The target is CsoR, a copper-sensing transcriptional repressor from Anaerolinea, and the sequence used here may be just one domain of it. The binding site lies almost entirely on helices, where arginines and glutamines sit alongside small glycines and alanines.

Target sequence: MKLRDPQLQETLIQRLRRIEGQIRGVEGMLENQRDCREILQQVSAVQAALRSFSRSLLEEYAVTCLLDEEARTDPRLAEKNLRELIELITRAQ

The binder is a nanobody, with binding loops CDR1, CDR2 and CDR3 on a supporting framework. Its residues are numbered sequentially along the chain, not by an antibody scheme.

Starting design: QVQLVESGGGLVRTGGSLRLSCAASGSISDDYEFKWYRQAPGLQREWIATIFDEDTILYASSVEGRFTGSRENEETVYLYLNNLEPEDTAVYYCEVLLFDGVKYYWGQGTQVTVSS

A model of the two together, with the target as the first chain:
Amino acid sequence: MKLRDPQLQETLIQRLRRIEGQIRGVEGMLENQRDCREILQQVSAVQAALRSFSRSLLEEYAVTCLLDEEARTDPRLAEKNLRELIELITRAQ
Amino acid sequence: QVQLVESGGGLVRTGGSLRLSCAASGSISDDYEFKWYRQAPGLQREWIATIFDEDTILYASSVEGRFTGSRENEETVYLYLNNLEPEDTAVYYCEVLLFDGVKYYWGQGTQVTVSS
Repeated sequence: MKLRDPQLQETLIQRLRRIEGQIRGVEGMLENQRDCREILQQVSAVQAALRSFSRSLLEEYAVTCLLDEEARTDPRLAEKNLRELIELITRAQ
Repeated sequence: QVQLVESGGGLVRTGGSLRLSCAASGSISDDYEFKWYRQAPGLQREWIATIFDEDTILYASSVEGRFTGSRENEETVYLYLNNLEPEDTAVYYCEVLLFDGVKYYWGQGTQVTVSS
């Protein structure tokens, strides 16, 4: 199952690159002996950014799964796809 | 150099609302994010929100559900303060934190006063 919208793909990649920058910022904070509360708060920010990214990714795959022509003509495949999506959403929390 | 200007503070009654804004200007060559802090008289500065982008905003538990952050563009963020109580009285500060983990900038703050 693939993302077919190149603009959506680029938006997701750009968000991920900003999260990479956030992580490099945590490295810099450690190297410069920043206050531990500031560092831990920034780690929390990285975690929140990754969760938001994961939610966006799952939302886009959910739309793709629901519009899948093969699943619309095959109730067993549609049920399987829905169950797999629910499991992914549950674990992404 | 980077300059930060907070605005939108003022006096409100308990239960009232305010919108704070923070505008960054100057030369910012690295990627960055915004944070909101507040400092009440006689207390240490308290982190209240981090605005990574328009979809990713983290709040301190003390304000979650009452305060809402948003990002208008790369240089401007807001903090909506709702259901204000006297304990929310503080100077509210904006911080720009660069992703090099070394450079950060603070504004001069904006006063929020909540009367009973």

All structures and binding outcomes here come from computation, not from measurement. Each trial makes one or more replacements in the running best, initially the starting design, and they are carried forward only if the variant does better.

Problem 1. For predicted binding, is p.Lys35Phe + p.Phe52Tyr an upgrade or a downgrade?

Solution. A downgrade. In the running best, CDR1's Lys35 hydrogen-bonds to target Gln41 and Gln42, while CDR2's Phe52 rests against target Arg18, Ile19, Gln22 and Ala49. Phenylalanine cannot replace lysine's bonds, and tyrosine adds a hydroxyl that needs room. Either could matter, but the variant cannot be placed reliably.

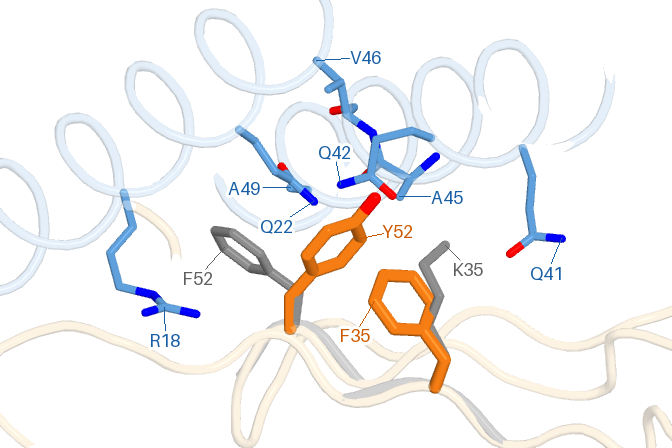
Replacements p.Lys35Phe + p.Phe52Tyr, overlaid on the earlier pose near target Arg18, Gln22, Gln41 and Gln42, with old side chains gray, new ones orange and target residues blue. Each close-up shows one of several predicted models, with close polar atoms joined by dashes; the description keeps to bonds found in a majority of the models.

Problem 2. Is p.Asp31Glu predicted to be beneficial, detrimental or neutral?

Solution. Detrimental. Asp31 in CDR1 forms a salt bridge with target Arg18. Glutamate keeps the charge but is one carbon longer, so reach may matter here. The new contacts are uncertain.

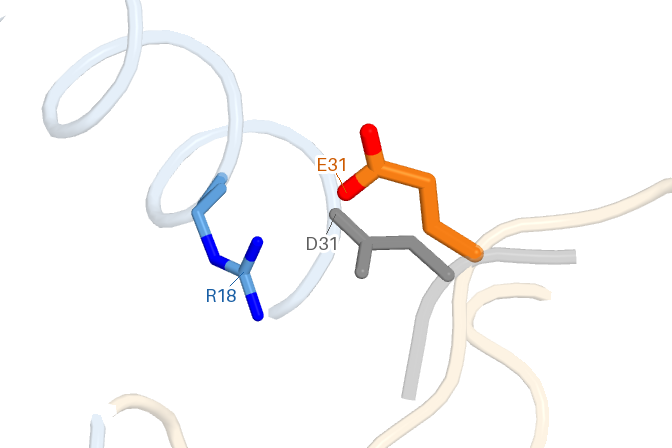
Replacement p.Asp31Glu beside target Arg18.

Problem 3. What is the computed effect of p.Phe99His on binding?

Solution. Negative. Phe99 in CDR3 lies against target Arg18, Gly21 and Gln22, and its backbone bonds to that of Gly25. Glycine leaves a helix surface open to a flat ring, and the smaller, more polar histidine may cover it less well. No dependable pose confirms this.

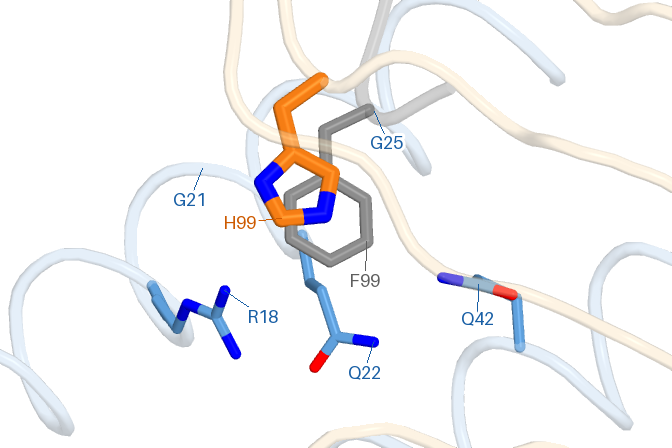
Replacement p.Phe99His near target Arg18, Gly21, Gln22 and Gly25.

Problem 4. Plainly put, is p.Leu97Gln expected to help or harm binding?

Solution. It helps, and is carried forward. Leu97 in CDR3 touches target Met29. Glutamine preserves that contact and adds a hydrogen bond to target Arg34, so its amide seems to suit a spot where nonpolar and charged surfaces meet.

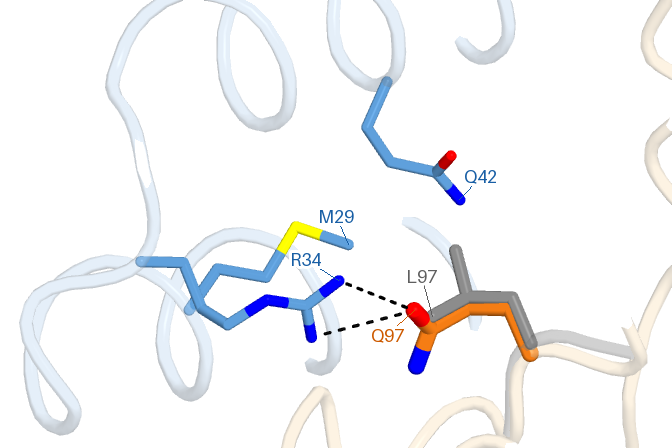
Replacement p.Leu97Gln with target Met29, Arg34 and Gln42.

Problem 5. Is p.Asp31Phe + p.Asp53Ser + p.Asp100Ser predicted to bind more strongly or more weakly than the running best?

Solution. Much more weakly. Asp31 pairs with target Arg18 and CDR2's Asp53 with target Arg15, while CDR3's Asp100 only brushes target Gly25 and Gly28. Removing so much negative charge opposite arginines is a plausible cause, though the variant's position is unresolved and no single replacement can be blamed.

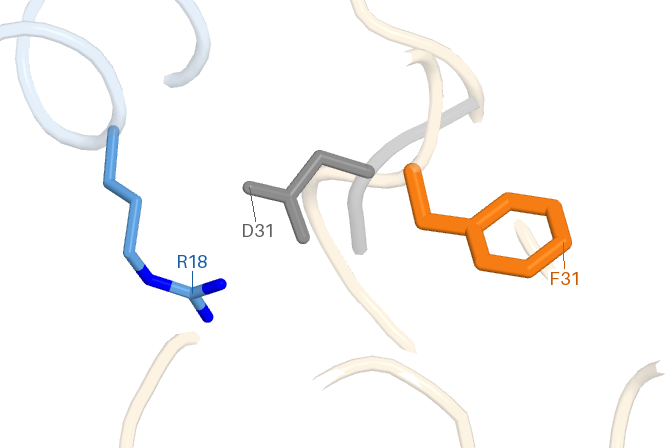
Replacement p.Asp31Phe next to target Arg18.

Problem 6. Does the model make p.Tyr104Phe an upgrade or a downgrade?

Solution. A downgrade. Tyr104 in CDR3 leans on target Arg34, and phenylalanine keeps the ring while dropping the hydroxyl. With no trustworthy pose for the variant, the contacts leave the loss unexplained.

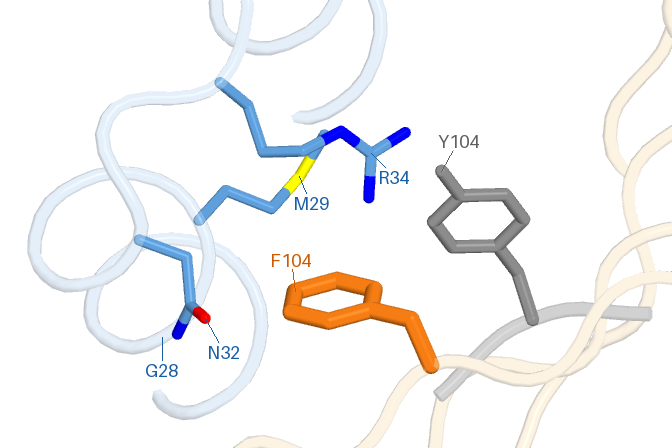
Replacement p.Tyr104Phe near target Gly28, Met29, Asn32 and Arg34.

Problem 7. Which label fits the prediction for p.Asp31Asn + p.Thr56Val + p.Tyr104Phe: beneficial, detrimental or neutral?

Solution. Beneficial, and all three are carried forward. Asn31 trades the salt bridge with target Arg18 for a hydrogen bond. In CDR2, Val56 gives up threonine's bond to target Ser52 but stays against Ala48 and Ala49, a good chemical match for a nonpolar side chain. Phe104 moves from target Arg34 onto Gly25, Gly28 and Met29.

The whole pose shifts: framework Tyr37 gains target Arg34 and Glu38, while binder Lys35 and Thr50 lose their bonds to target Gln41. Since p.Tyr104Phe alone does worse, its value seems to depend on context, and the credit belongs to the set.

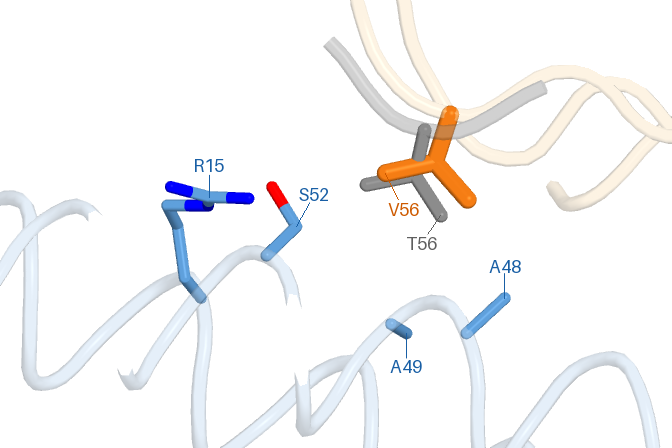
Replacement p.Thr56Val with target Ala48, Ala49 and Ser52.

Problem 8. What effect is predicted for p.Phe99Tyr + p.Phe104Tyr?

Solution. Negative. Tyr99 retains target Gly21 but loses Arg18, Gln22 and the backbone bond that Phe99 now makes to Arg24. Tyr104 leaves the target's Gly25, Gly28 and Met29 patch and merely grazes Asn32 and Arg34. In this pose, added hydroxyls appear to stop the rings from settling on the helix.

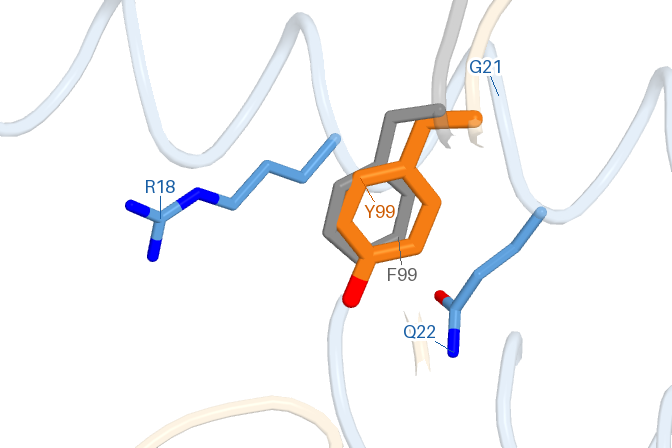
Replacement p.Phe99Tyr near target Arg18, Gly21 and Gln22.

Problem 9. Does p.Asn31Ser + p.Phe99Thr help or harm modelled binding?

Solution. It harms. Ser31 still touches target Arg18 but lacks asparagine's hydrogen bond, and Thr99 hardly reaches target Gly21, leaving the rest of phenylalanine's footprint bare. Binder Val102 also loses target Arg24. The smaller side chains probably fall short of the surface.

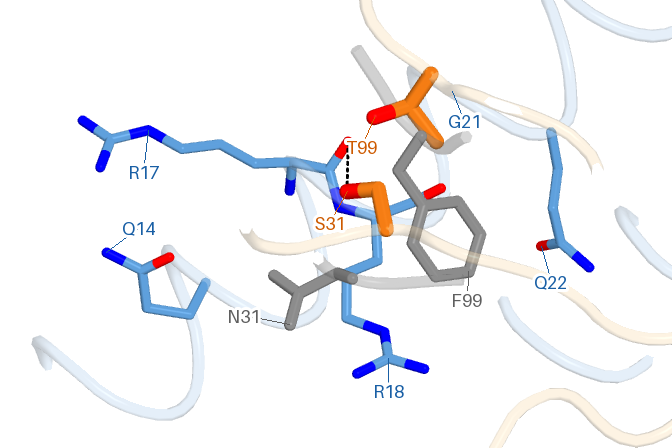
Replacements p.Asn31Ser + p.Phe99Thr with target Arg18, Gly21 and Gln22.

Problem 10. Is p.Phe52Leu a stronger or weaker predicted binder than the running best?

Solution. Weaker. Phe52 sits against target Arg18, Gln22 and Ala49, whereas leucine only skims them. Nearby, binder Asn31 loses target Arg18, Asp53 loses Arg15 and Val56 loses Ala48. Being hydrophobic is apparently not enough: the broad ring may also steady its neighbors.

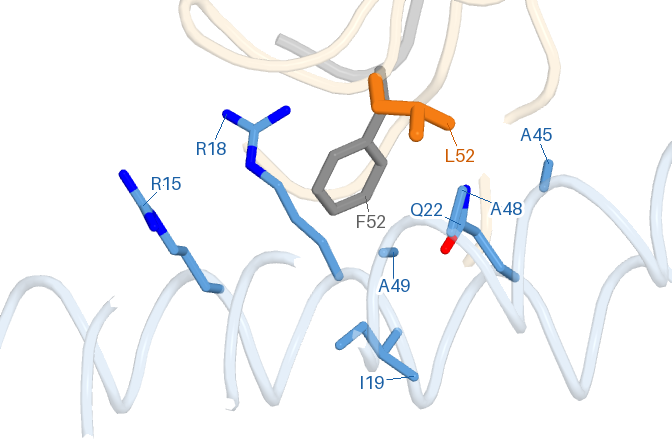
Replacement p.Phe52Leu among target Arg18, Ile19, Gln22 and Ala49.

Problem 11. Is p.Glu33Asp + p.Phe104Pro a computed upgrade or downgrade?

Solution. A large downgrade. Glu33 in CDR1 hydrogen-bonds to target Gln22 and Gln42, and aspartate may be too short to span them. Proline removes the ring covering target Gly25, Gly28 and Met29 and constrains the backbone. No clear pose emerges, and the two effects cannot be separated.

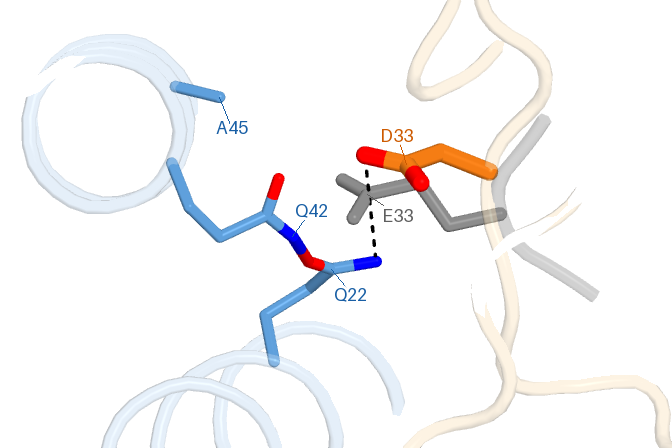
Replacement p.Glu33Asp near target Gln22, Gln42 and Ala45.

Problem 12. Choose a label for the predicted effect of p.Phe99Tyr + p.Phe104Leu: beneficial, detrimental or neutral.

Solution. Strongly detrimental. Both phenylalanines lie along the target's glycine-bearing helix, and the variant has no reliable placement. It differs from trial 8 only in having leucine rather than tyrosine at 104, and its larger loss suggests that a ring matters there, at least alongside Tyr99.

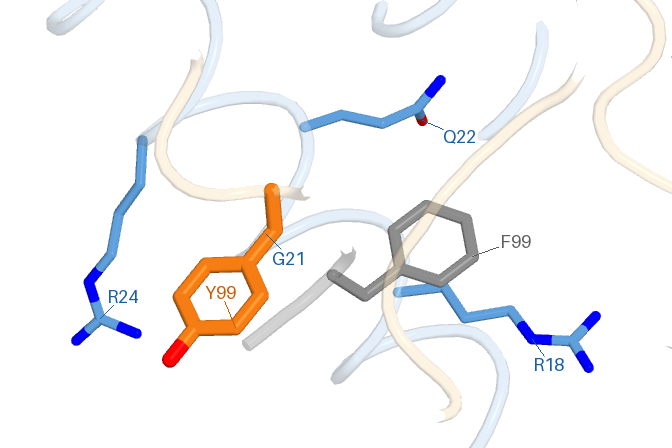
Replacement p.Phe99Tyr beside target Arg18, Gly21, Gln22 and Arg24.

Problem 13. How is p.Leu98Asp expected to affect binding?

Solution. Negatively. Neither residue at this CDR3 position keeps a lasting contact with the target. Elsewhere, binder Asn31 loses target Arg18 and Asp53 loses Arg15, although Phe52 gains a backbone bond to Arg18. The effect looks indirect, perhaps because leucine supports the loop's shape.

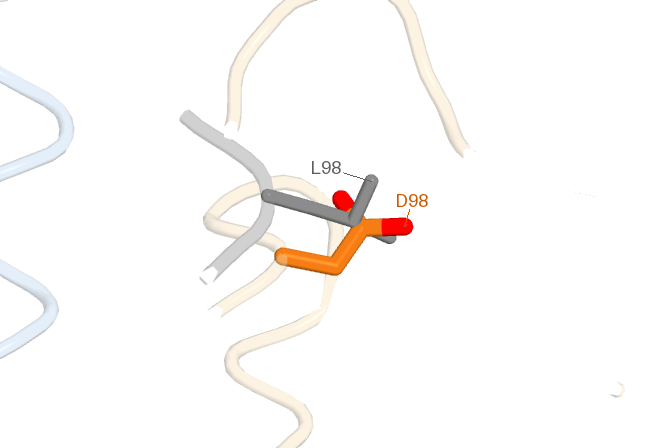
Replacement p.Leu98Asp, with no target residue near enough to draw.

Problem 14. Put plainly, is p.Glu33Val + p.Phe99His predicted to help or harm binding?

Solution. It harms. Val33 touches target Arg18 and Gln22 but cannot make glutamate's hydrogen bonds. His99 keeps the backbone bond to target Arg24 while losing the ring's contacts with Arg18, Gly21 and Gln22. New bonds elsewhere, including binder Thr50 to target Gln41, apparently do not compensate.

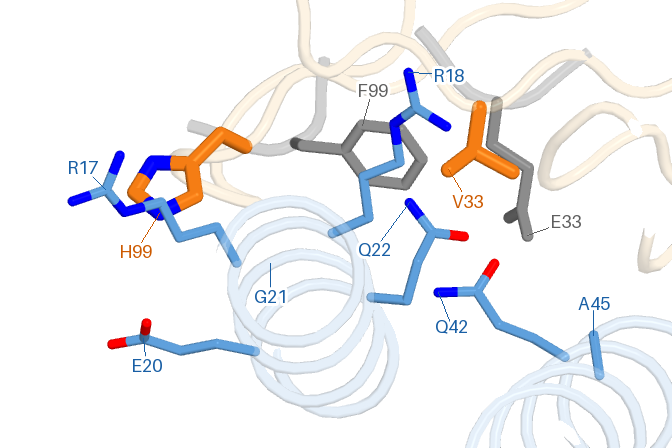
Replacements p.Glu33Val + p.Phe99His with target Arg18, Gly21, Gln22 and Gln42.

Problem 15. Against the running best, is p.Lys35Arg + p.Phe99Leu + p.Val102Tyr modelled as stronger or weaker?

Solution. Far weaker. Arg35 keeps lysine's bond to target Gln42 but brings positive charge near target Arg34. Leu99 holds target Arg18 and Gly21 yet loses Gln22 and Arg24. In CDR3, Tyr102 exchanges valine's contact with target Arg24 for Glu27 and Gly28, hydrogen-bonding to Glu27. Repulsion and poorer coverage may together outweigh that new bond.

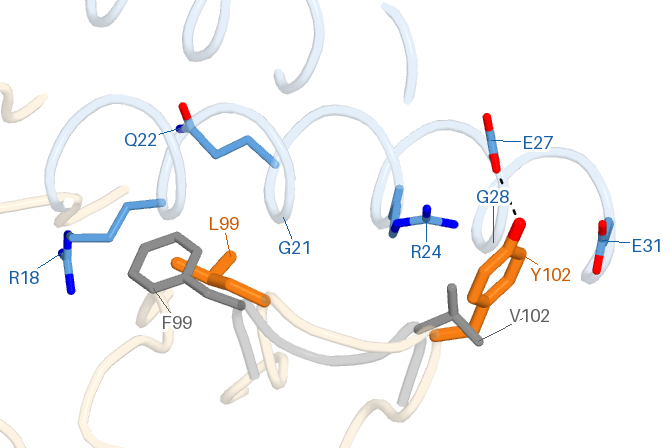
Replacements p.Phe99Leu + p.Val102Tyr near target Arg18, Gly21, Arg24 and Glu27.

Problem 16. For expected binding, is p.Glu33Gln an upgrade or a downgrade?

Solution. A large downgrade, with no settled pose. Glutamine has glutamate's length, but swaps a charged hydrogen-bond acceptor for a neutral amide. The carboxylate therefore seems well suited to target Gln22 and Gln42. Charge cannot be the whole story, since the variant with Val33 in trial 14 suffers less.

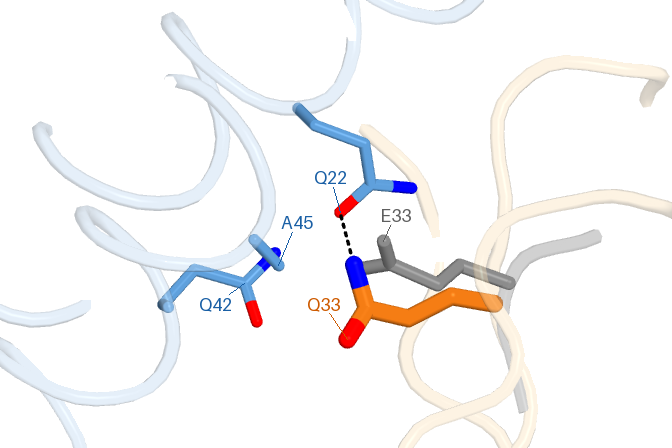
Replacement p.Glu33Gln beside target Gln22, Gln42 and Ala45.

Problem 17. Does p.Asp100Tyr come out as beneficial, detrimental or neutral in the prediction?

Solution. Detrimental. Asp100 lies just at the edge of target Arg24, and tyrosine finds no persistent partner. Binder Phe99 loses its backbone bond to Arg24, and Asp53 switches from target Arg15 to Arg18. The small acid may help position CDR3 beside a positive surface.

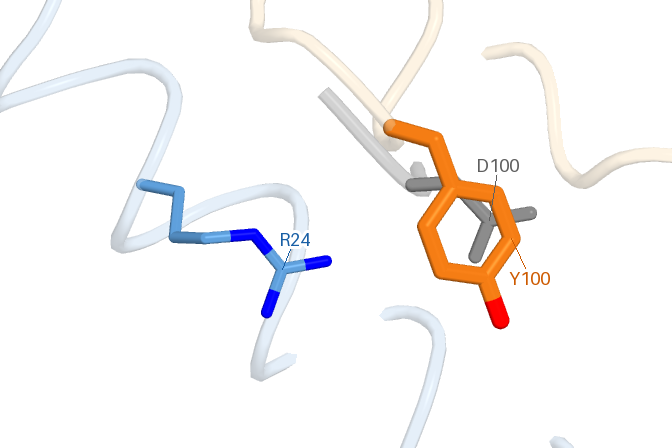
Replacement p.Asp100Tyr near target Arg24.

Problem 18. What is the modelled effect of p.Tyr32Asn + p.Gly101Pro?

Solution. Positive, and both are carried forward. In CDR1, Tyr32 has no stable target contact, whereas Asn32 makes a backbone hydrogen bond to target Arg18. In CDR3, Gly101 grazes target Arg24 and Pro101 makes no regular contact.

Binder Phe52 gains a backbone bond to Arg18 and Phe99 gains target Gly25, while Asn31 and Phe99 lose Arg18 and Gln97 loses its bond to target Gly21. Proline may stiffen the loop usefully, but these mixed changes do not single out a cause.

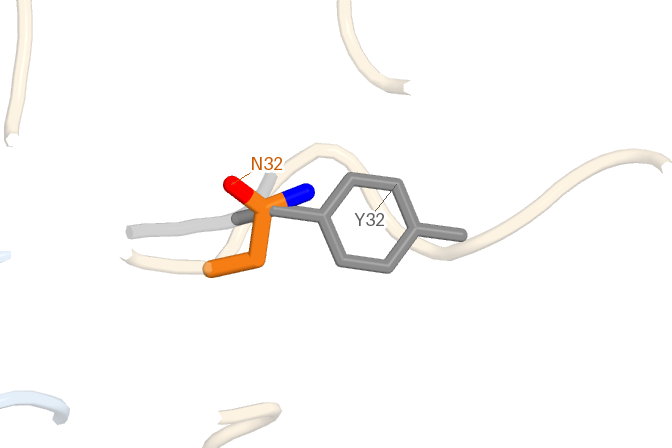
Replacement p.Tyr32Asn, with no target residue near enough to draw.

Problem 19. Is p.Glu33Lys + p.Lys35Arg + p.Phe52Tyr expected to help or harm binding?

Solution. It harms greatly, and the variant's placement is uncertain. Lys33 reverses the charge facing target Gln22 and Gln42, Arg35 enlarges the side chain bonded to Gln41 and Gln42, and Tyr52 adds a hydroxyl to the ring against Ile19 and Ala49. Extra positive charge on an arginine-rich site is a likely contributor, though it is not isolated here.

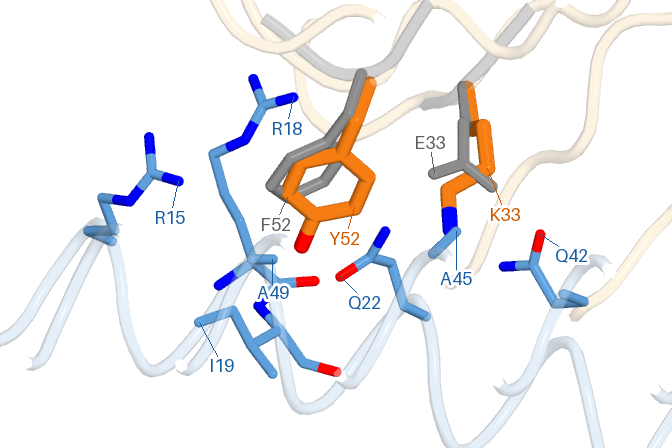
Replacements p.Glu33Lys + p.Phe52Tyr, overlaid on the earlier pose near target Arg18, Ile19, Gln22 and Gln42.

The best design overall comes from trial 18 and carries p.Asp31Asn + p.Tyr32Asn + p.Thr56Val + p.Leu97Gln + p.Gly101Pro + p.Tyr104Phe. It is predicted to bind far better than the starting design, with moderate confidence in its interface.

Final design: QVQLVESGGGLVRTGGSLRLSCAASGSISDNNEFKWYRQAPGLQREWIATIFDEDVILYASSVEGRFTGSRENEETVYLYLNNLEPEDTAVYYCEVQLFDPVKFYWGQGTQVTVSS

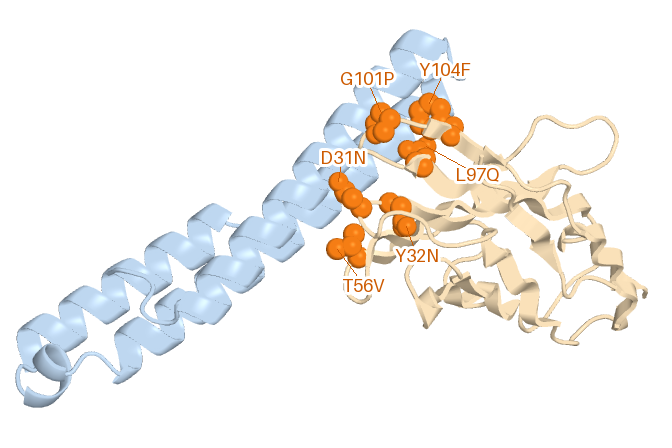
The final complex, with the target pale blue, the binder pale orange and side chains that differ from the start as orange spheres.

The predictions favor a polar center flanked by nonpolar side chains. At the center, binder Glu33 bonds to target Gln22 and Gln42, and Lys35 to Gln41 and Gln42. On one side, Phe52 covers target Arg18, Ile19, Gln22 and Ala49, with Val56 and Leu58 on the neighboring alanine-rich surface. On the other, Phe99 and Phe104 lie along the helix from target Gly21 to Met29, and Val102 meets Arg24.

Around these, the model favors polar partners for the target's charges. Binder Asn32 and Phe52 make backbone bonds to target Arg18, Tyr37 and Glu95 engage Arg34, and framework Arg45 pairs with Glu38, although these framework contacts and Glu95 are never varied. Gln97 is favored over leucine, even though its early contacts do not persist.

The predictions disfavor shortening, neutralizing or reversing Glu33, exchanging the phenylalanines for smaller or more polar residues in the final pose, and adding positive charge near the target's arginines. Much of that evidence comes from combined replacements. They also favor keeping Leu98 and Asp100, which make little or no contact but may hold CDR3 in shape.